# Editing a nanobody against a viral sigma-70 region protein

The nanobody covers a helical surface of its target, a sigma-70 region domain containing protein from a viral metagenome. There, a tryptophan and several aliphatic side chains lie among lysines and other polar residues. All structures, and every gain or loss in binding, come from computation and have not been checked by experiment.

Target sequence: MRFSETKKEKIVDRYIQIFNSISCRNIEVFKRRQSGVSFEELAATFNISRQRCQQIHSKIEWKIKLFIMLMKKDIEDSKQLFIEKYKMS

Starting nanobody: QVQLQESGGGLVQAGGSLRLSCAASGSISSIAASGWYRQAPGKEREFVAAILSDGFTLYADSVKGRFTISRDNAKNTVYLQMNSLKPEDTAVYYCAVDVGGGGSWDYWGQGTQVTVSS

Backbone model:
Amino acid sequence: MRFSETKKEKIVDRYIQIFNSISCRNIEVFKRRQSGVSFEELAATFNISRQRCQQIHSKIEWKIKLFIMLMKKDIEDSKQLFIEKYKMS
Amino acid sequence: QVQLQESGGGLVQAGGSLRLSCAASGSISSIAASGWYRQAPGKEREFVAAILSDGFTLYADSVKGRFTISRDNAKNTVYLQMNSLKPEDTAVYYCAVDVGGGGSWDYWGQGTQVTVSS
């Protein structure tokens, strides 16, 4: 229970750190791209360059990957702490 | 083709500081992300820090507040300032880059040894 509470707090902190300042426009660019909308169409829709759409998408994709990577590490660290806590009990 | 060269490693006493550099050379149009990883003997390689093209930074909890990642875009160089070093920071440190924004670490350096003595 205490272990689970600490894990939730860490997850929330990482989420806020990574995602807190992404604008609604940039989120929409990402979501529509994931749904198959071309960068050319997104550029026309949001009145920005195709290159800018690609940059927006790449940055959000990296933020997602970094979040997942840190979540996996947190899970592995929790397993090691559990193993060490009970290995001599 | 891109080549990464780490430098700045060495032996330092606990509480000391080191600054690592990672210079990228070759056919570089832009770098979407740069990162530092480390591997201690007998352990898996672990994430240390990353910096994205917009300046966003992220750190592993074990180094937050002590390490700072930064970059010099004119030199295609990323840095890791390591302060308040501890023996558990002893590892080979690797840099990695994503060129072109594909969302993965395209190139890795050969590593530089950091050793922190008590």
């Amino acid at each position: 229970m205490r272990f689970s509470e600490t894990k939730k707090e860490k997850i929330v902190d990482r989420y806020i750190q990574i995602f807190n300042s992404i604008s609604c426009r940039n989120i929409e660019v990402f979501k529509r791209r994931q749904s198959g909308v071309s960068f050319e169409e997104l550029a026309a829709t949001f009145n920005i360059s195709r290159q800018r759409c690609q940059q927006i998408h790449s940055k959000i994709e990296w933020k997602i990957k970094l979040f997942i990577m840190l979540m996996k590490k947190d899970i592995e660290d929790s397993k090691q702490l559990f193993i060490e806590k009970y290995k001599m009990s | 083709q891109v080549q990464l060269q780490e430098s700045g490693g060495g032996l330092v006493q606990a509480g000391g500081s080191l600054r690592l550099s990672c210079a990228a050379s070759g056919s570089i149009s832009s770098i979407a992300a740069s990162g530092w990883y480390r591997q201690a003997p007998g352990k898996e390689r672990e994430f240390v820090a990353a910096i994205l093209s917009d300046g966003f930074t992220l750190y592993a909890d074990s180094v937050k507040g002590r390490f700072t990642i930064s970059r010099d875009n004119a030199k295609n160089t990323v840095y890791l300032q390591m302060n308040s070093l501890k023996p558990e920071d002893t590892a080979v440190y690797y840099c990695a880059v994503d060129v072109g924004g594909g969302g993965s670490w395209d190139y890795w350096g050969q590593g530089t040894q950091v050793t922190v003595s008590s």

Numbering runs sequentially along each chain, without an antibody scheme. Each step edits the working design, the best so far, and is compared with it.

## Phenylalanine 56 to tyrosine

The binder's Phe56, in CDR2, rests against the target's Gln17, Ile18 and Lys63. Changing it to tyrosine is predicted to diminish binding. The variant cannot be placed reliably, but its added hydroxyl may be poorly accommodated on this partly nonpolar patch.

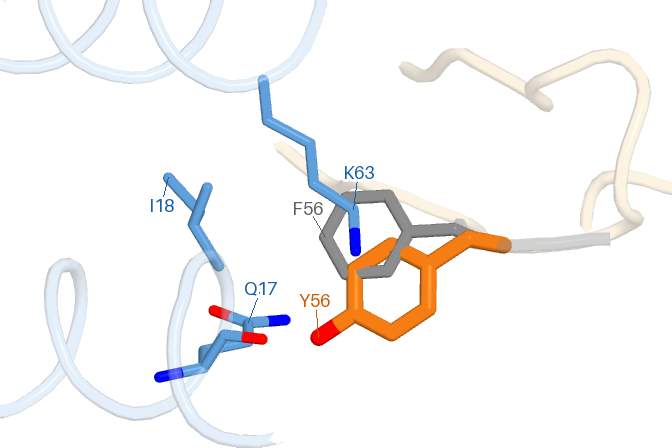
Phenylalanine 56 to tyrosine beside Gln17, Ile18 and Lys63, with the old side chain gray, the new one orange and target residues blue. Only one of the repeated predictions is pictured each time, with dashes for its possible hydrogen bonds; the text follows the consensus of the predictions, so the two can differ.

## Alanine 33 to isoleucine

In CDR1, Ala33 touches the target's Trp62. With isoleucine here, the design ranks lower and its position is uncertain. A branched side chain probably needs more room than the indole ring leaves.

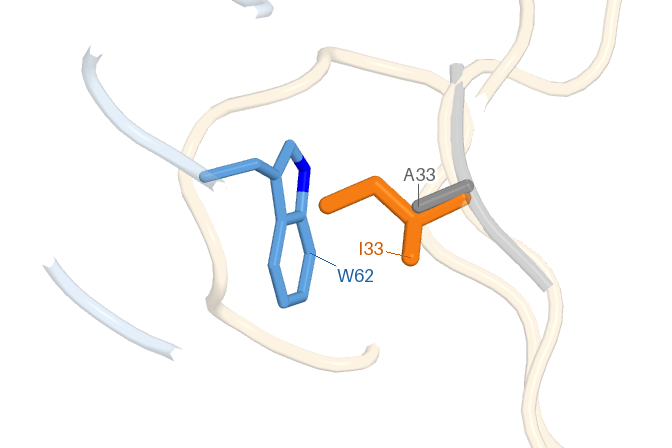
Alanine 33 to isoleucine, with the target's Trp62.

## Leucine 52 to proline, leucine 58 to phenylalanine and aspartate 98 to proline

In CDR2, Leu52 contacts the target's Trp62 and Lys63, while Leu58 meets Gln17, Ile18, Leu66 and Leu70. Asp98, in CDR3, lies against Trp62 and hydrogen-bonds to it. The triple edit is disfavored by the calculation and yields no dependable complex. Either proline could distort its loop, or the ring could crowd its neighbors, but these effects cannot be separated.

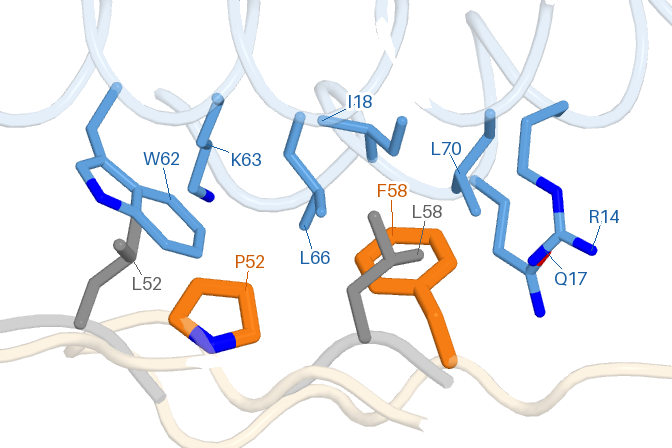
Leucine 52 to proline and leucine 58 to phenylalanine, with target residues including Ile18, Trp62 and Leu66.

## Glycine 103 to alanine

Gly103, in CDR3, makes a backbone hydrogen bond to the target's Lys65. Predicted affinity is higher with alanine, which enters the working design. Ala103 keeps the bond and also nestles against Glu61, Trp62 and Lys65. Its methyl group likely fills a small gap and may steady the loop.

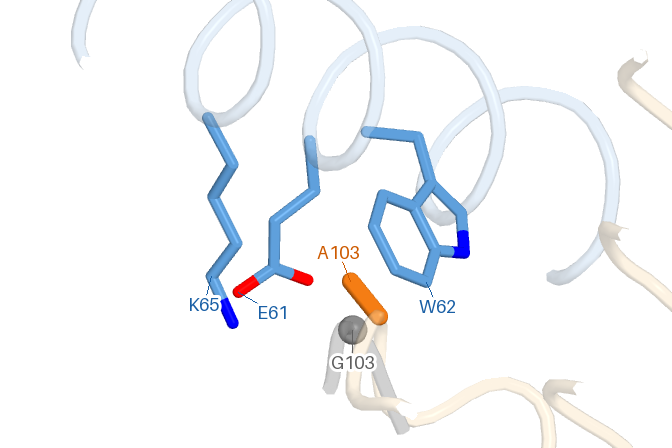
Glycine 103 to alanine, with the target's Glu61, Trp62 and Lys65.

## Aspartate 98 to methionine

Methionine replaces the binder's Asp98, a hydrogen-bond partner of the target's Trp62. The variant is predicted to bind worse. Met98 touches Trp62 and Leu66 without that bond, and the nanobody shifts. Its Ala32 now reaches Trp62, Leu52 reaches Leu66, and Asp54 pairs with Lys63. However, Ala33 leaves Trp62, and framework Phe47 leaves the target's Leu66 and Met69. The new contacts apparently do not repay these losses.

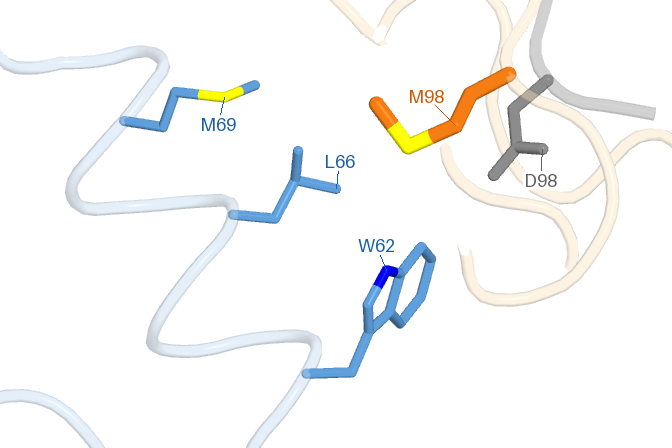
Aspartate 98 to methionine, with the target's Trp62, Leu66 and Met69.

## Serine 104 to valine

Ser104, in CDR3, only grazes the target's Trp62. Valine ranks far lower, with no trustworthy placement. So slight a contact does not explain the drop, though branching close to the backbone may disturb the loop.

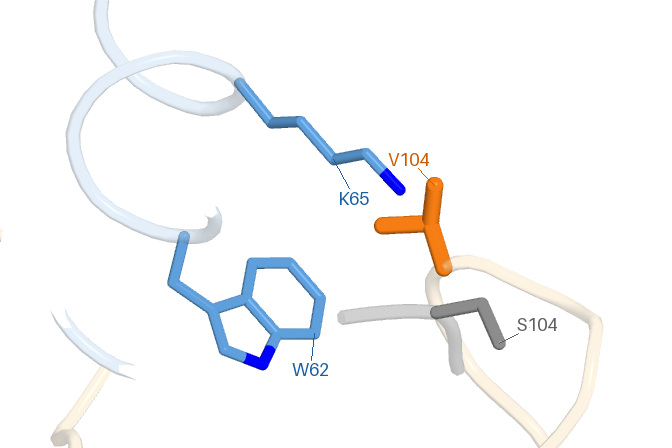
Serine 104 to valine, with the target's Trp62 and Lys65.

## Alanine 103 to valine

The binder's Ala103 sits against the target's Glu61, Trp62 and Lys65 and hydrogen-bonds to Lys65 through its backbone. Predicted affinity is much lower with valine, and the binding geometry is unresolved. A space that suits one methyl group seems too tight for a branched side chain.

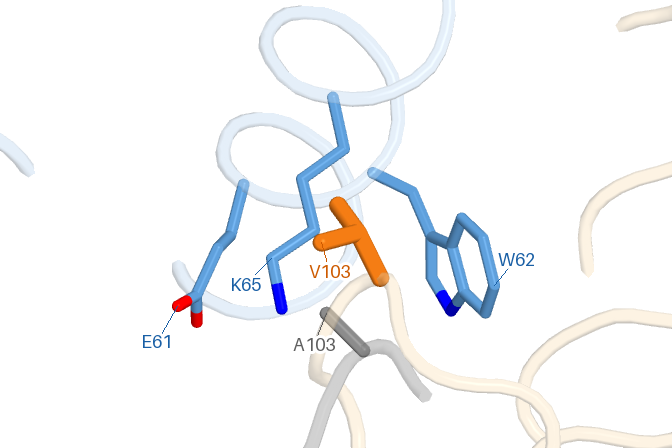
Alanine 103 to valine, with the target's Glu61, Trp62 and Lys65.

## Aspartate 54 to lysine

Asp54, in CDR2, lies against the target's Lys59 and forms a salt bridge with it. Lysine is predicted to diminish binding sharply. No clear arrangement emerges, but the charge reversal presumably turns attraction into repulsion.

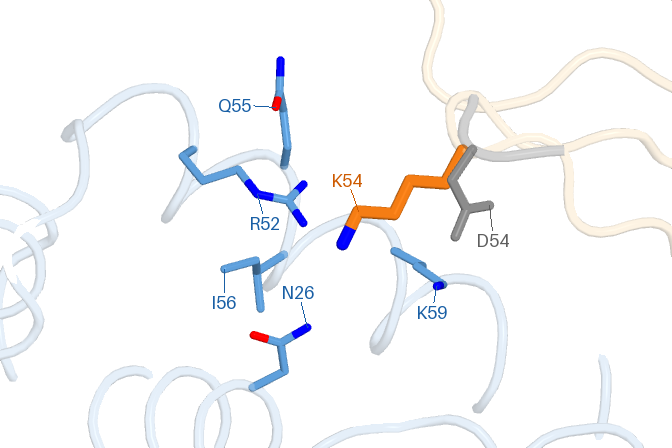
Aspartate 54 to lysine, with target residues including Arg52, Gln55 and Lys59.

## Leucine 58 to tyrosine, aspartate 98 to tryptophan and alanine 103 to leucine

The binder's Leu58 now contacts the target's Ile18, Leu66 and Leu70, while Asp98 and Ala103 both adjoin Trp62. Enlarging all three is strongly disfavored by the calculation and leaves the complex poorly defined. Crowding is plausible, although no single edit can be blamed.

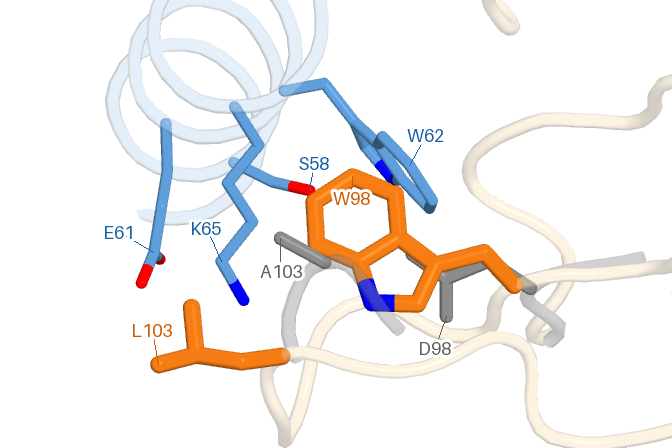
Aspartate 98 to tryptophan and alanine 103 to leucine, with the target's Ser58, Glu61, Trp62 and Lys65.

## Aspartate 54 to proline, leucine 58 to isoleucine and aspartate 98 to serine

These binder residues supply, respectively, the salt bridge to the target's Lys59, nonpolar contact with Ile18, Leu66 and Leu70, and a hydrogen bond to Trp62. The combination is predicted to bind far worse and has no reliable placement. Removing two acids from a lysine-rich interface may contribute, as may the changes in shape.

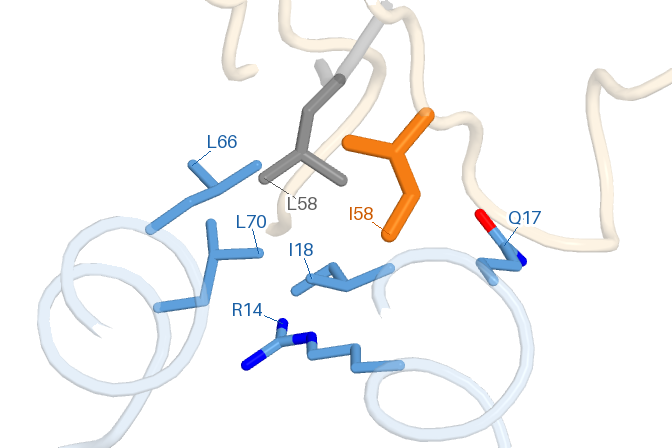
Leucine 58 to isoleucine, with the target's Arg14, Gln17, Ile18, Leu66 and Leu70.

## Alanine 33 to leucine

This step returns to the binder's Ala33, beside the target's Trp62. Leucine ranks much lower, and its contacts cannot be established. Since leucine branches farther out than isoleucine, bulk itself is the likely shared difficulty.

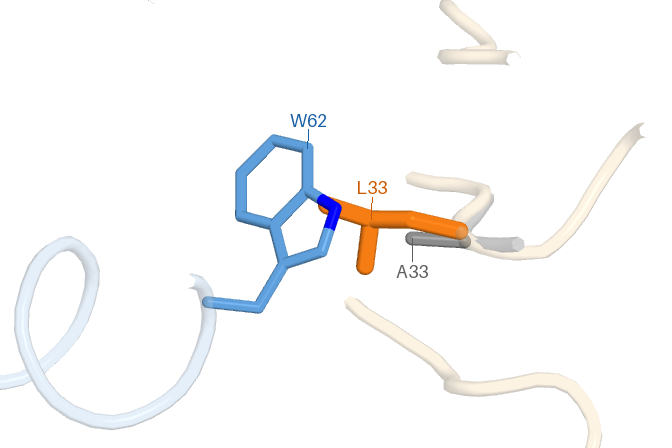
Alanine 33 to leucine, with the target's Trp62.

## Leucine 58 to aspartate, glycine 101 to arginine and alanine 103 to glycine

The binder's Leu58 covers the target's Ile18, Leu66 and Leu70. In CDR3, the backbones of Gly101 and Ala103 hydrogen-bond to the target's Ser58 and Lys65, respectively. Together, the edits give a much lower predicted affinity and no credible geometry. They remove the helpful methyl group, put charge on a nonpolar patch and add a cation near lysines, any of which could matter.

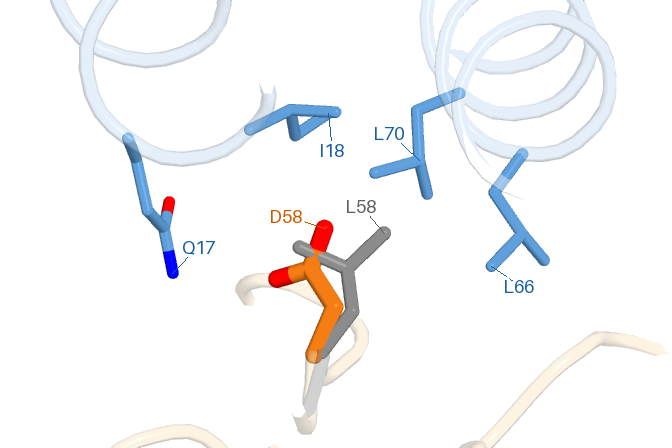
Leucine 58 to aspartate, with the target's Gln17, Ile18, Leu66 and Leu70.

## Serine 104 to proline

Proline replaces the binder's Ser104, at the fringe of the target's Trp62. The calculation strongly disfavors it and cannot settle on an arrangement. Like valine, proline restricts the backbone, which may misalign the neighboring Ala103 and Trp105.

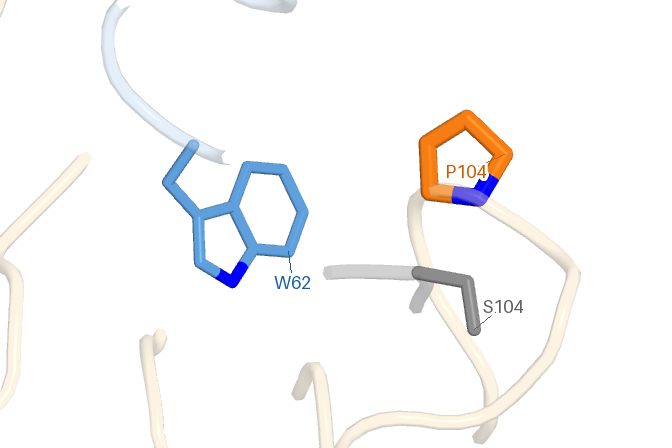
Serine 104 to proline, with the target's Trp62.

## Tryptophan 105 to leucine

Trp105, in CDR3, leans on the target's Trp62. With leucine, the nanobody is predicted to bind much worse, and where it sits is unclear. The smaller side chain probably cannot replace the broad contact of an aromatic ring.

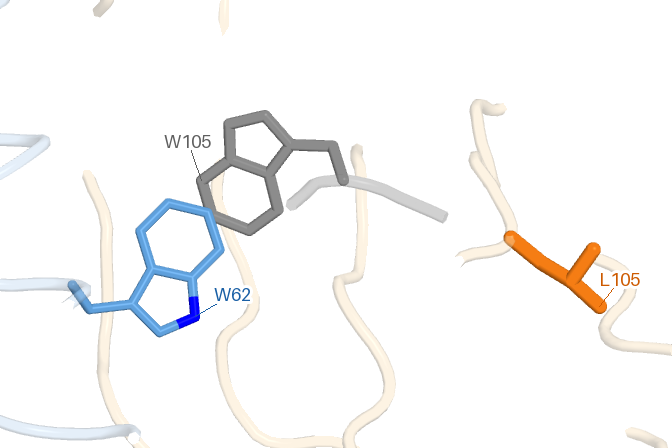
Tryptophan 105 to leucine, with the target's Trp62.

## Serine 53 to aspartate

Ser53, in CDR2, has no consistent contact with the target. Aspartate is predicted to boost binding and joins Ala103 in the working design. Asp53 forms a salt bridge with the target's Lys59, while the binder's Asp54 loses its own. Because the bridge merely changes hands, the gain may reflect better geometry or more negative charge near this basic surface.

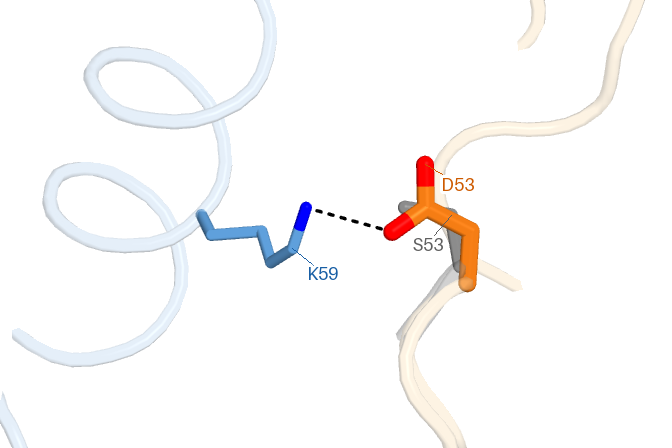
Serine 53 to aspartate, with the target's Lys59.

## Alanine 32 to tyrosine, phenylalanine 56 to tryptophan and serine 104 to glutamate

Ala32, in CDR1, brushes the target's Ser58. The binder's Phe56 contacts Ile18 and Lys63, and Ser104 skims Trp62 and Lys65. The variant ranks higher, and all three edits are kept.

Tyr32 lies along the target's Gln54, Gln55 and Ser58 and hydrogen-bonds to Gln54. Trp56 retains the Ile18 and Lys63 contacts, and Glu104 forms a salt bridge with Lys65. Elsewhere, the binder's Leu52 reaches Lys59 and Asp54 regains its bridge to it, while Ala50 leaves Leu66 and Gly101 loses its bond to Ser58. The added polar partnerships could explain the gain, but no edit is tested alone.

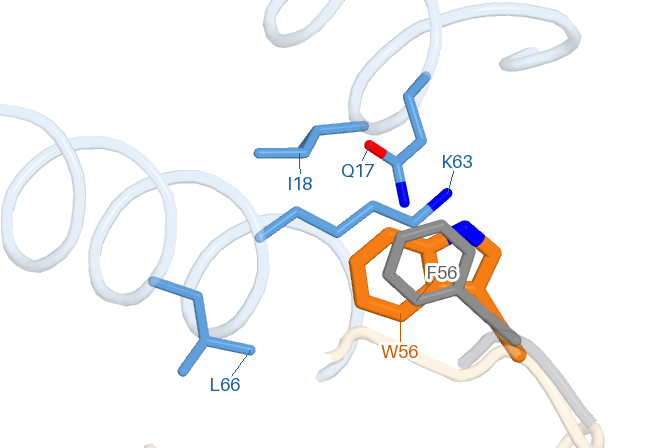
Phenylalanine 56 to tryptophan, with the target's Gln17, Ile18, Lys63 and Leu66.

## What the predictions favor

The best design carries Tyr32, Asp53, Trp56, Ala103 and Glu104. It is predicted to bind far better than the starting nanobody, although its modelled interface is only moderately certain.

Final nanobody: QVQLQESGGGLVQAGGSLRLSCAASGSISSIYASGWYRQAPGKEREFVAAILDDGWTLYADSVKGRFTISRDNAKNTVYLQMNSLKPEDTAVYYCAVDVGGGAEWDYWGQGTQVTVSS

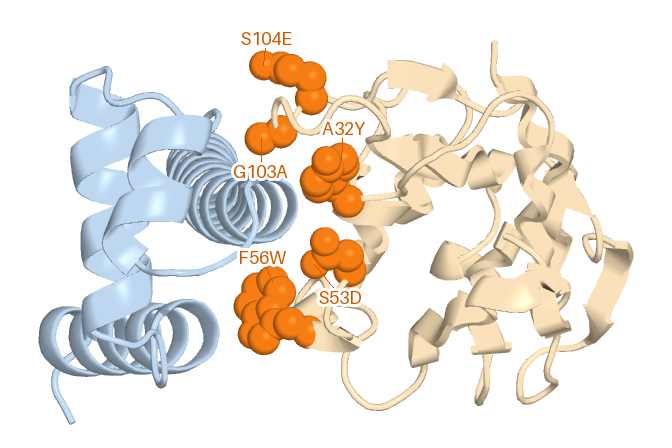
The final complex, with the target pale blue, the binder pale orange and side chains that differ from the start as orange spheres.

The interface centers on the target's Trp62. Around it, the predictions favor alanine at binder positions 33 and 103, a hydrogen-bonding aspartate at 98 and tryptophan at 105. The binder's Phe47 and Leu58 cover the nonpolar patch around the target's Leu66, although Phe47 is never edited and Leu58 changes only in combinations. Position 56 accommodates phenylalanine or, alongside other edits, tryptophan.

The surrounding basic residues appear to suit acids. Binder positions 53 and 54 lie near the target's Lys59, with Asp54 holding the final bridge. Glu104 pairs with Lys65, and the unedited framework Asp61 pairs with Lys10 and Arg14. Tyr32 extends the interface toward the target's Gln54, though it and Glu104 are supported only as part of a group.

In the binder, the predictions argue against extra bulk at 33 or 103, tyrosine at 56, methionine at 98, valine or proline at 104, leucine at 105, and a positive charge at 54 facing the target's Lys59.